User: Which surface of the ThiamineS protein from Pseudomonadota does this nanobody cover?

Target sequence: MPRLTIAPNLRRHVDCPPLQLDGGTVGEVLRAAWQHSPRLQGYVLDEQGAVRQHVMVFVNGQRIHDRLGLSDAVAPADEVQIFQALTGG

Starting nanobody: QVQLQESGGGLVQAGGSLRLSCAVSGIIGDIEIDYWYRQAPGKQRELVAIISDQGIRLYADSAKGRFTISRDNTKNTVYLQMDNLKPEDTAVYYCNAQDDDDDYWGQGTQVTVSS

Co-folded model of the target and the binder:
């Protein structure tokens, strides 16, 4: 099962420990994450469902390409990592 | 209290190299992630590189293939090796460290790349 981690500056706002989640795409893994930590969605996605400009999502060390459709593939051994850049507050 | 001090900046010609250092002092046992950011005049601060306490290294697209982040735990120092520098890399570079409770910032070190 893919593993999801979020950076400490996000964990201060949202209770989201490292999670083992089902999903074959970034979108599927994130949807499973919202079920565990519903408030996380608003920190990661904008109102259009796209990854926010100052939020970065990586799969196995590679930044995702599809920030709106979240279609990047996730293998069972992959790690999905979410970071928030401190550029606009 | 955790304190960060950047060094290694300076003036270099395009194509050159610099190694930035971020010395971490104080109560540092819980630092999970270290970052390098940069801010050019008139631009927003942007992420350059990330290193976790587990040794995972991540890079912004602008840094891939040219920059390398590393950590020496015996010296409590994070490095940014910058190769093939370009004028657009001109910025103040900041290190940032995070634990569960707080963010810590250095004062920044200026990097100027001349053509």
């Amino acid at each position: 099962m893919p593993r999801l981690t979020i950076a400490p500056n996000l964990r201060r706002h949202v209770d989201c420990p490292p999670l083992q989640l089902d999903g074959g795409t970034v979108g599927e893994v994130l949807r499973a994450a919202w079920q565990h930590s519903p408030r996380l969605q608003g920190y990661v996605l904008d109102e259009q469902g796209a990854v926010r400009q100052h939020v970065m999502v990586f799969v196995n060390g590679q930044r995702i390409h599809d920030r709106l459709g979240l279609s990047d593939a996730v293998a069972p051994a992959d790690e999905v990592q979410i970071f928030q850049a401190l550029t606009g507050g | 209290q955790v304190q960060l001090q950047e060094s290694g900046g300076g003036l270099v010609q395009a194509g050159g190299s610099l190694r930035l250092s971020c010395a971490v002092s104080g109560i540092i046992g819980d630092i999970e992630i270290d970052y390098w950011y940069r801010q050019a005049p008139g631009k927003q601060r942007e992420l350059v590189a990330i290193i976790s306490d587990q040794g995972i290294r991540l890079y912004a697209d602008s840094a891939k293939g040219r920059f390398t982040i590393s950590r020496d735990n015996t010296k409590n120092t994070v490095y940014l090796q910058m190769d093939n520098l370009k004028p657009e890399d001109t910025a103040v570079y900041y290190c940032n460290a995070q634990d569960d409770d707080d963010d810590y910032w250095g004062q920044g070190t200026q990097v100027t790349v001349s053509s």

Reply: It covers a short helix carrying the target's P8, R11 and R12, a sheet face around M56, F58 and F83, and the tail near L86. Every structure and binding outcome here is computed, not measured. Numbering runs sequentially along each chain, without an antibody scheme. Mutations are always in the binder, and each variant is compared with the incumbent, the best design so far.

User: In CDR1, I33 packs against the target's A7, P8 and F83, and Y35 against F83. Do I33->D and Y35->F reduce the binder's hold?

Reply: Yes, the predicted hold is reduced, and no reliable pose emerges. Burying aspartate in a nonpolar patch is a plausible cost, though the two effects cannot be separated.

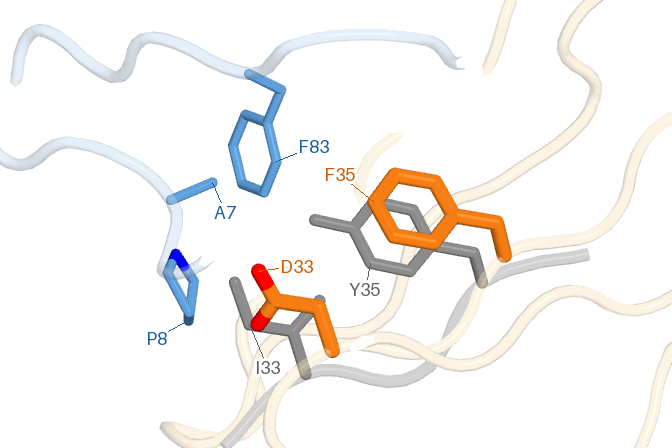
I33->D and Y35->F beside the target's A7, P8 and F83, with old side chains gray, new ones orange and target residues blue. Dashes in these pictures mark polar contacts in a single prediction; some don't hold up in repeat predictions, and the text doesn't count them.

User: In CDR3, D100 forms a salt bridge with the target's R11 and a backbone hydrogen bond to R12, while D103 pairs with R12's charge. Do D100->K and D103->R strengthen or weaken the complex?

Reply: They are predicted to weaken it, leaving the pose uncertain. Positive side chains facing two arginines probably turn attraction into repulsion.

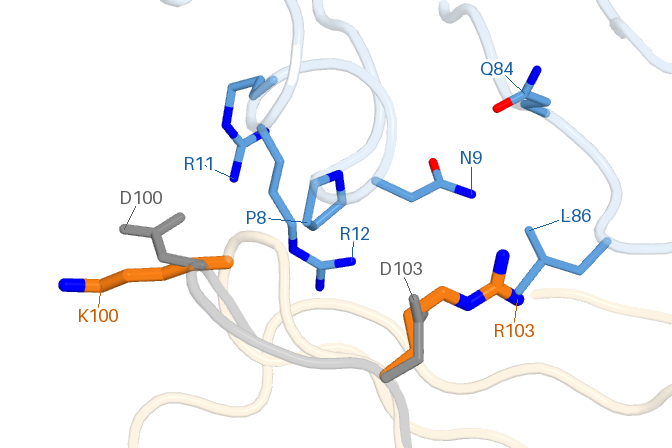
D100->K and D103->R, overlaid on the incumbent's pose, near the target's R11 and R12.

User: L58 in CDR2 touches the target's F58, G61 and F83, and D101 in CDR3 makes a backbone hydrogen bond to R12. How would L58->Y and D101->S change engagement?

Reply: They strengthen predicted engagement, and both enter the incumbent. Y58 lies against the target's M56, F58 and R63, hydrogen bonding to R63. S101 keeps the backbone bond, though D100 loses its own. The binder's I50 also reaches M56, and its I56 reaches F58 and G61. An aromatic ring may suit this sheet, but neither mutation is tested alone.

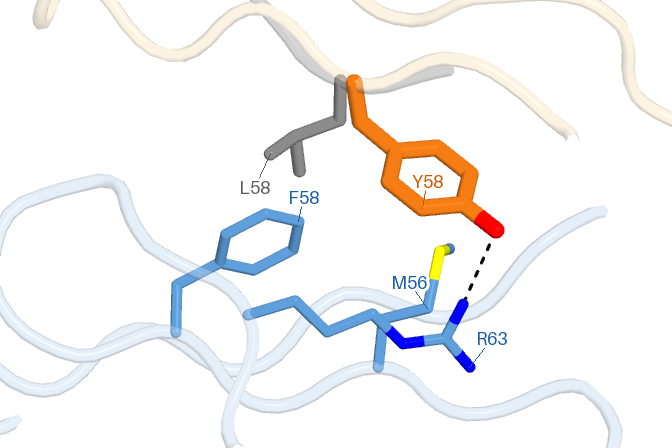
L58->Y beside the target's M56, F58 and R63, with the old binder overlaid on the new pose.

User: I33 sits against the target's A7, P8 and F83, and D103 pairs with R12. Do I33->V and D103->E loosen the hold?

Reply: No, the modelled hold is about the same, so the incumbent stays. V33 keeps P8 and F83 but misses A7, and E103 preserves the salt bridge. Both retain their original chemistry, which probably explains the tolerance.

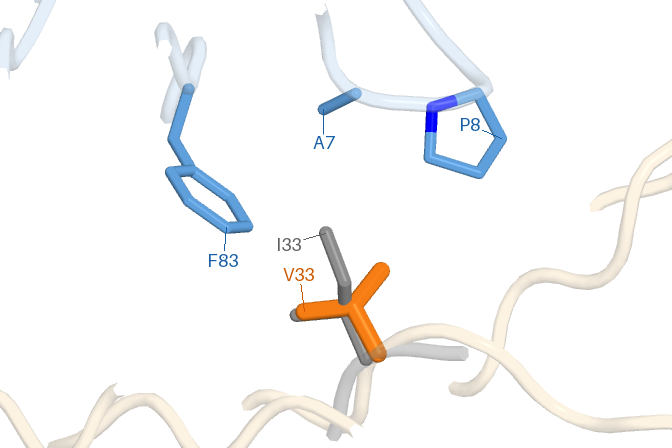
I33->V beside the target's A7, P8 and F83.

User: S52 in CDR2 grazes the target's F83, while Y58 contacts M56, F58 and R63. Do S52->M and Y58->E strengthen or weaken the complex?

Reply: They weaken it greatly in the prediction, with no dependable pose. Glutamate puts charge where a ring was packing, and methionine might crowd the interface. Either could be responsible.

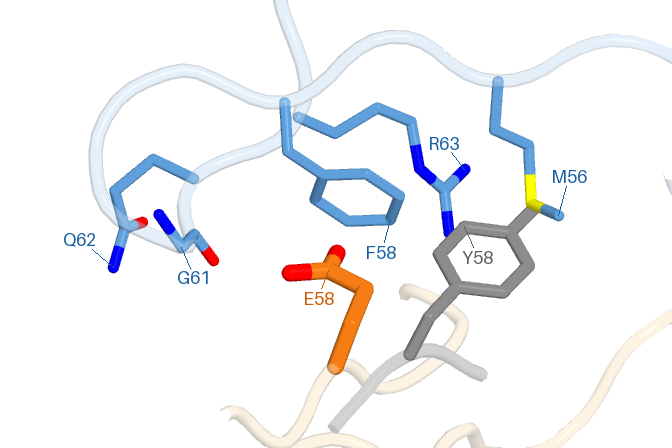
Y58->E near the target's M56, F58 and R63.

User: I56 in CDR2 rests on the target's F58, G61, Q81 and F83. How would I56->Y change engagement?

Reply: It weakens predicted engagement, and the binder has no convincing placement. A broad, rigid ring may fit poorly here, though there are no contacts to confirm that.

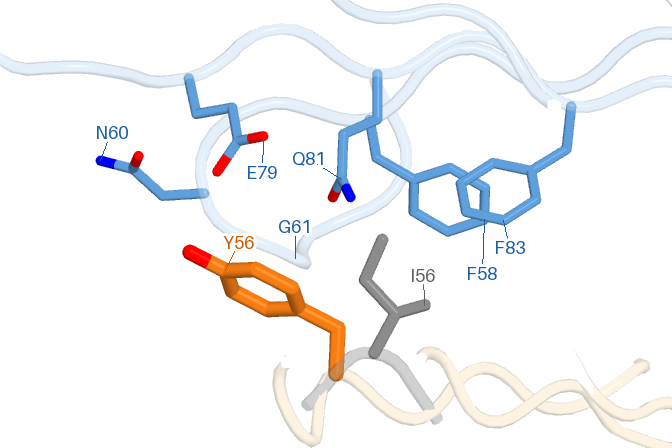
I56->Y near the target's F58, G61, Q81 and F83.

User: Does I56->R, replacing that same isoleucine, reduce the hold?

Reply: No, the predicted hold becomes firmer, and R56 joins the incumbent. It forms a salt bridge with the target's E79, despite lying near the positive R3. The binder's Y58 gains G61, Q81 and F83 while losing its bond to R63, and I50 leaves M56. Arginine's flexible reach to an acidic partner probably provides what tyrosine cannot.

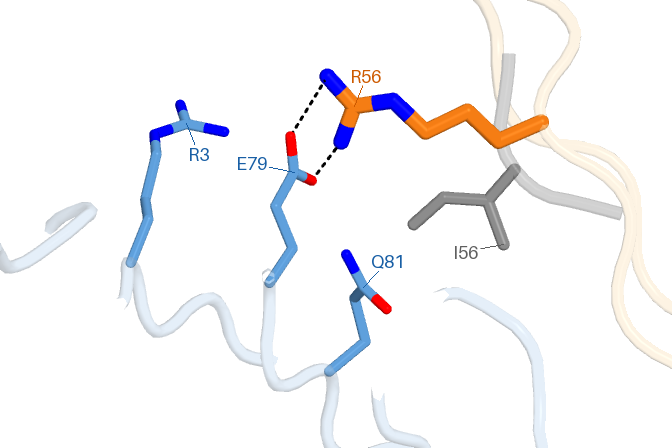
I56->R near the target's R3, E79 and Q81, with the old binder overlaid on the new pose.

User: Y59 in CDR2 only brushes the target's F58, and S101 now just skims R12. Do Y59->V and S101->A strengthen or weaken the complex?

Reply: The modelled complex is much weaker and lacks a trustworthy pose. Such light contacts do not explain this, although either residue might support its loop's shape.

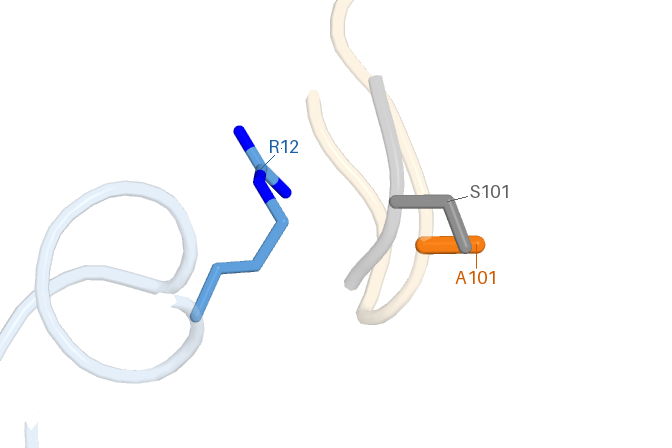
S101->A beside the target's R12.

User: Y58 now packs against the target's F58, G61, Q81 and F83 and hydrogen bonds to Q81. How would Y58->F change engagement?

Reply: Predicted engagement is essentially unchanged, and the incumbent keeps tyrosine. Phenylalanine retains the packing without the hydrogen bond, suggesting that the ring matters more than the hydroxyl in this design.

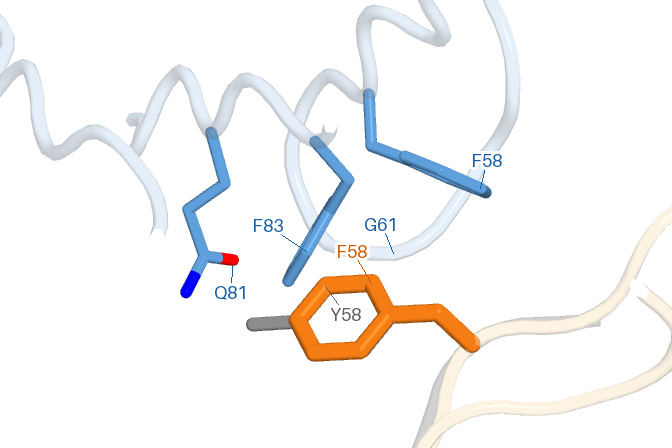
Y58->F beside the target's F58, G61, Q81 and F83.

User: I33 still contacts the target's A7, P8 and F83. Does I33->F reduce the hold?

Reply: No, the predicted hold becomes far firmer, and F33 is carried forward. It touches the same residues, so the larger ring probably fills this nonpolar patch more completely. Elsewhere, the binder's Y35 regains contact with F83, R56 packs against E79, and Y58 hydrogen bonds to E79.

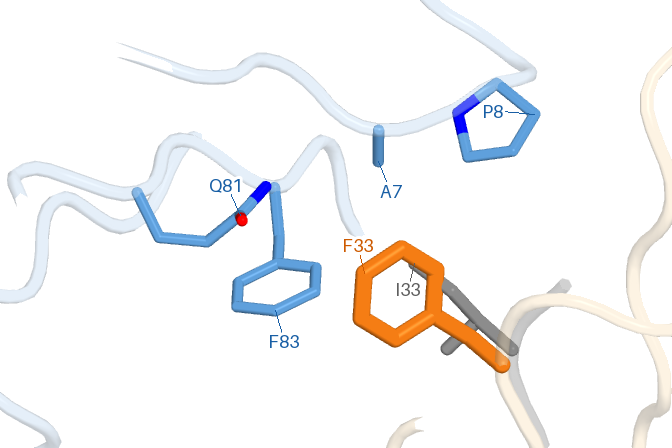
I33->F beside the target's A7, P8, Q81 and F83.

User: Y35 leans on the target's F83. Does Y35->K strengthen or weaken the complex?

Reply: It is predicted to weaken it sharply, with no settled pose. Lysine likely sacrifices aromatic packing and brings a charge into nonpolar surroundings.

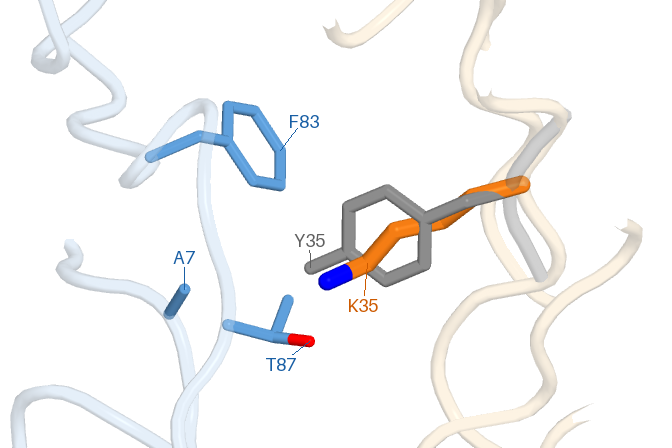
Y35->K near the target's A7, F83 and T87.

User: Y58 covers the target's F58, G61, Q81 and F83 and bonds to E79. How would Y58->W change engagement?

Reply: It greatly weakens predicted engagement. Tryptophan touches the same patch but lacks the E79 bond, while the binder's F33 loses A7 and R56 loses its packing on E79. The bulkier ring may nudge the binder out of its close fit.

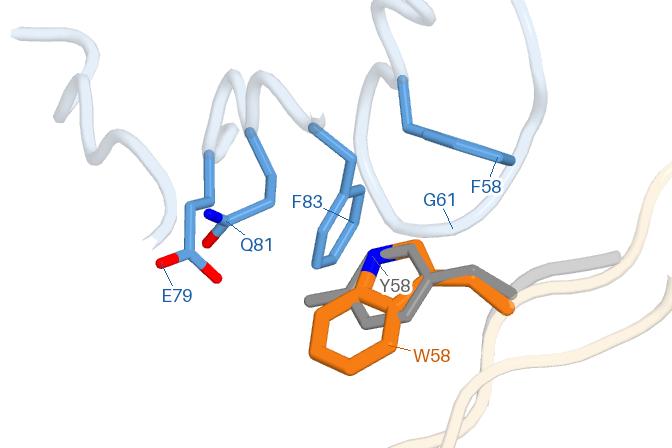
Y58->W beside the target's F58, G61, E79, Q81 and F83.

User: Y35 meets the target's F83, while D100 pairs with R11 and makes a backbone bond to R12. Do Y35->D and D100->T reduce the hold?

Reply: Yes, the computed hold is much reduced. D35 still touches F83, and T100 keeps the backbone bond but loses the salt bridge. Packing also shifts: the binder's L47 and Q98 gain F83, while Y58 loses it. Both the charge against F83 and the missing ion pair could contribute.

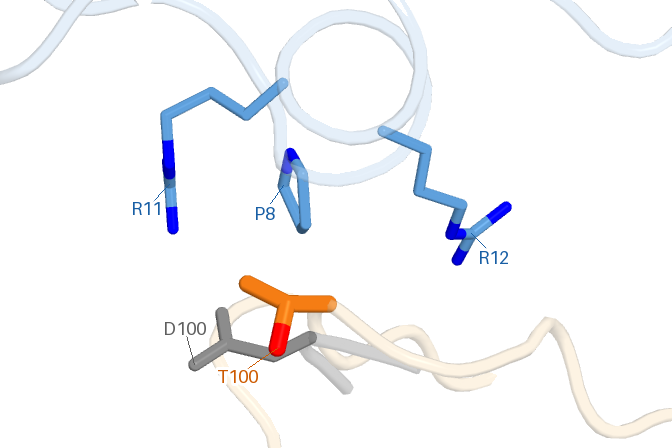
D100->T beside the target's P8, R11 and R12.

User: E32 in CDR1 packs against the target's P8 and pairs with R11, while Y58 lies on the sheet and bonds to E79. Do E32->S and Y58->F strengthen or weaken the complex?

Reply: They weaken the predicted complex considerably. S32 makes no lasting contact, and the new phenylalanine keeps the packing without the E79 bond. The binder's F33 also loses A7, R45 loses T87, and S101 loses its backbone bond to R12. The earlier tolerance of Y58->F points toward E32, but the hydroxyl had a different partner then, so this remains uncertain.

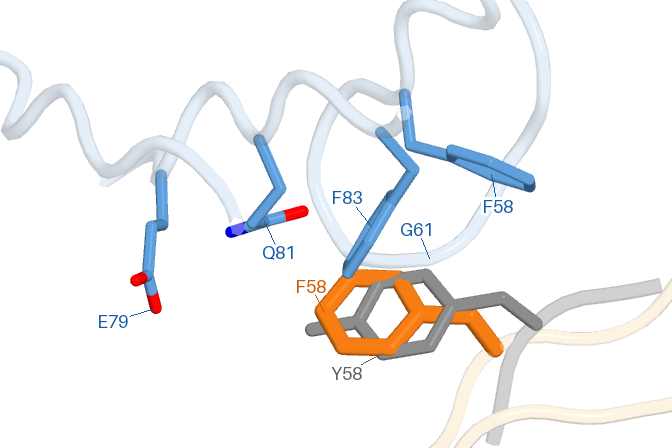
Y58->F beside the target's F58, G61, E79, Q81 and F83.

User: E32 contacts the target's P8 and R11, and R57 in CDR2 grazes G61. How would E32->V and R57->S change engagement?

Reply: They weaken modelled engagement. V32 keeps P8 but cannot form the salt bridge, and S57 still only grazes G61. The binder's R56 packing and Y58 hydrogen bond with E79 also disappear. Both variants that remove E32 fare worse, suggesting its charge helps, though neither isolates it.

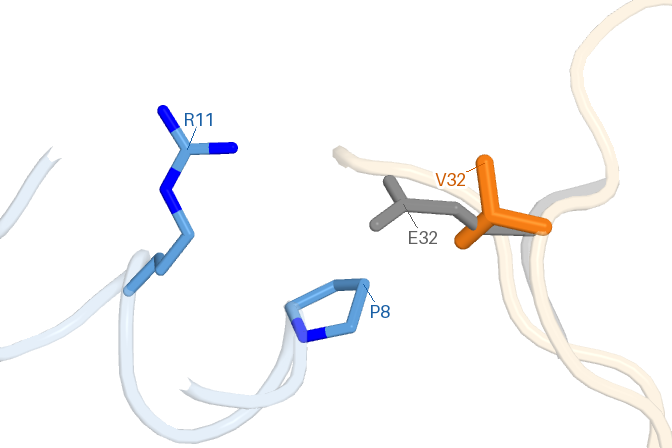
E32->V beside the target's P8 and R11.

User: Y58 still spans the target's F58, G61, Q81 and F83 and bonds to E79. Does Y58->D reduce the hold?

Reply: Yes, the predicted hold falls steeply, and no credible pose remains. Aspartate probably leaves the aromatic patch uncovered while placing negative charge near E79.

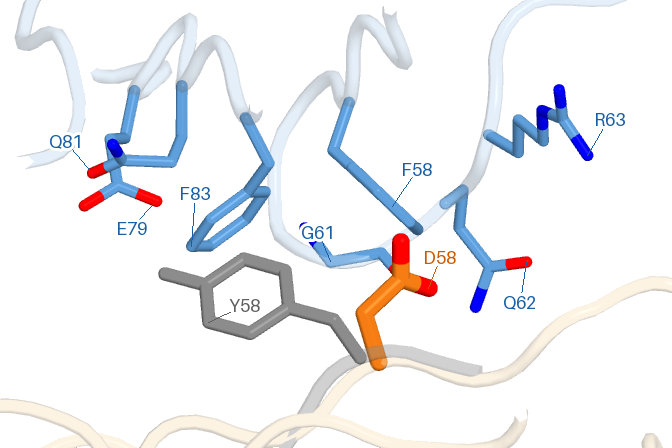
Y58->D, overlaid on the incumbent's pose, near the target's F58, E79, Q81 and F83.

User: Which design is best overall?

Reply: The incumbent carrying I33->F, I56->R, L58->Y and D101->S. It is predicted to bind far better than the start, with a confidently modelled interface.

Final sequence: QVQLQESGGGLVQAGGSLRLSCAVSGIIGDIEFDYWYRQAPGKQRELVAIISDQGRRYYADSAKGRFTISRDNTKNTVYLQMDNLKPEDTAVYYCNAQDDSDDYWGQGTQVTVSS

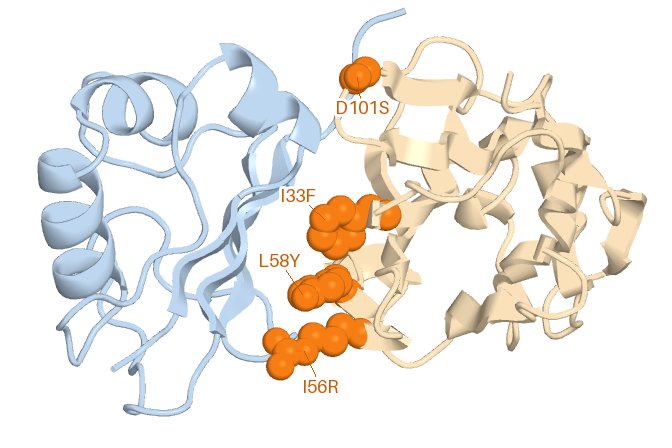
The whole final complex, with the target pale blue, the binder pale orange and side chains that differ from the start as orange spheres.

User: What does this target want from a binder?

Reply: The predictions favor aromatic packing around the target's F83, flanked by complementary charges. At binder position 33, phenylalanine best suits the patch formed by A7, P8 and F83, with Y35 alongside. Position 58 favors a single aromatic ring against the sheet, and position 56 an arginine reaching the target's E79.

Acids at binder positions 32, 100 and 103 appear to suit the target's R11 and R12, while CDR3 adds backbone hydrogen bonds to R12. The framework's Y37, R45 and W105 hold the target's tail around L86 in the model, though no variant tests them.

The predictions disfavor lysine at 35, aspartate or tryptophan at 58, and tyrosine at 56. Paired mutations also caution against acids at 33 or 35, removing or reversing the charges facing R11 and R12, and assuming that lightly contacting residues are free to change.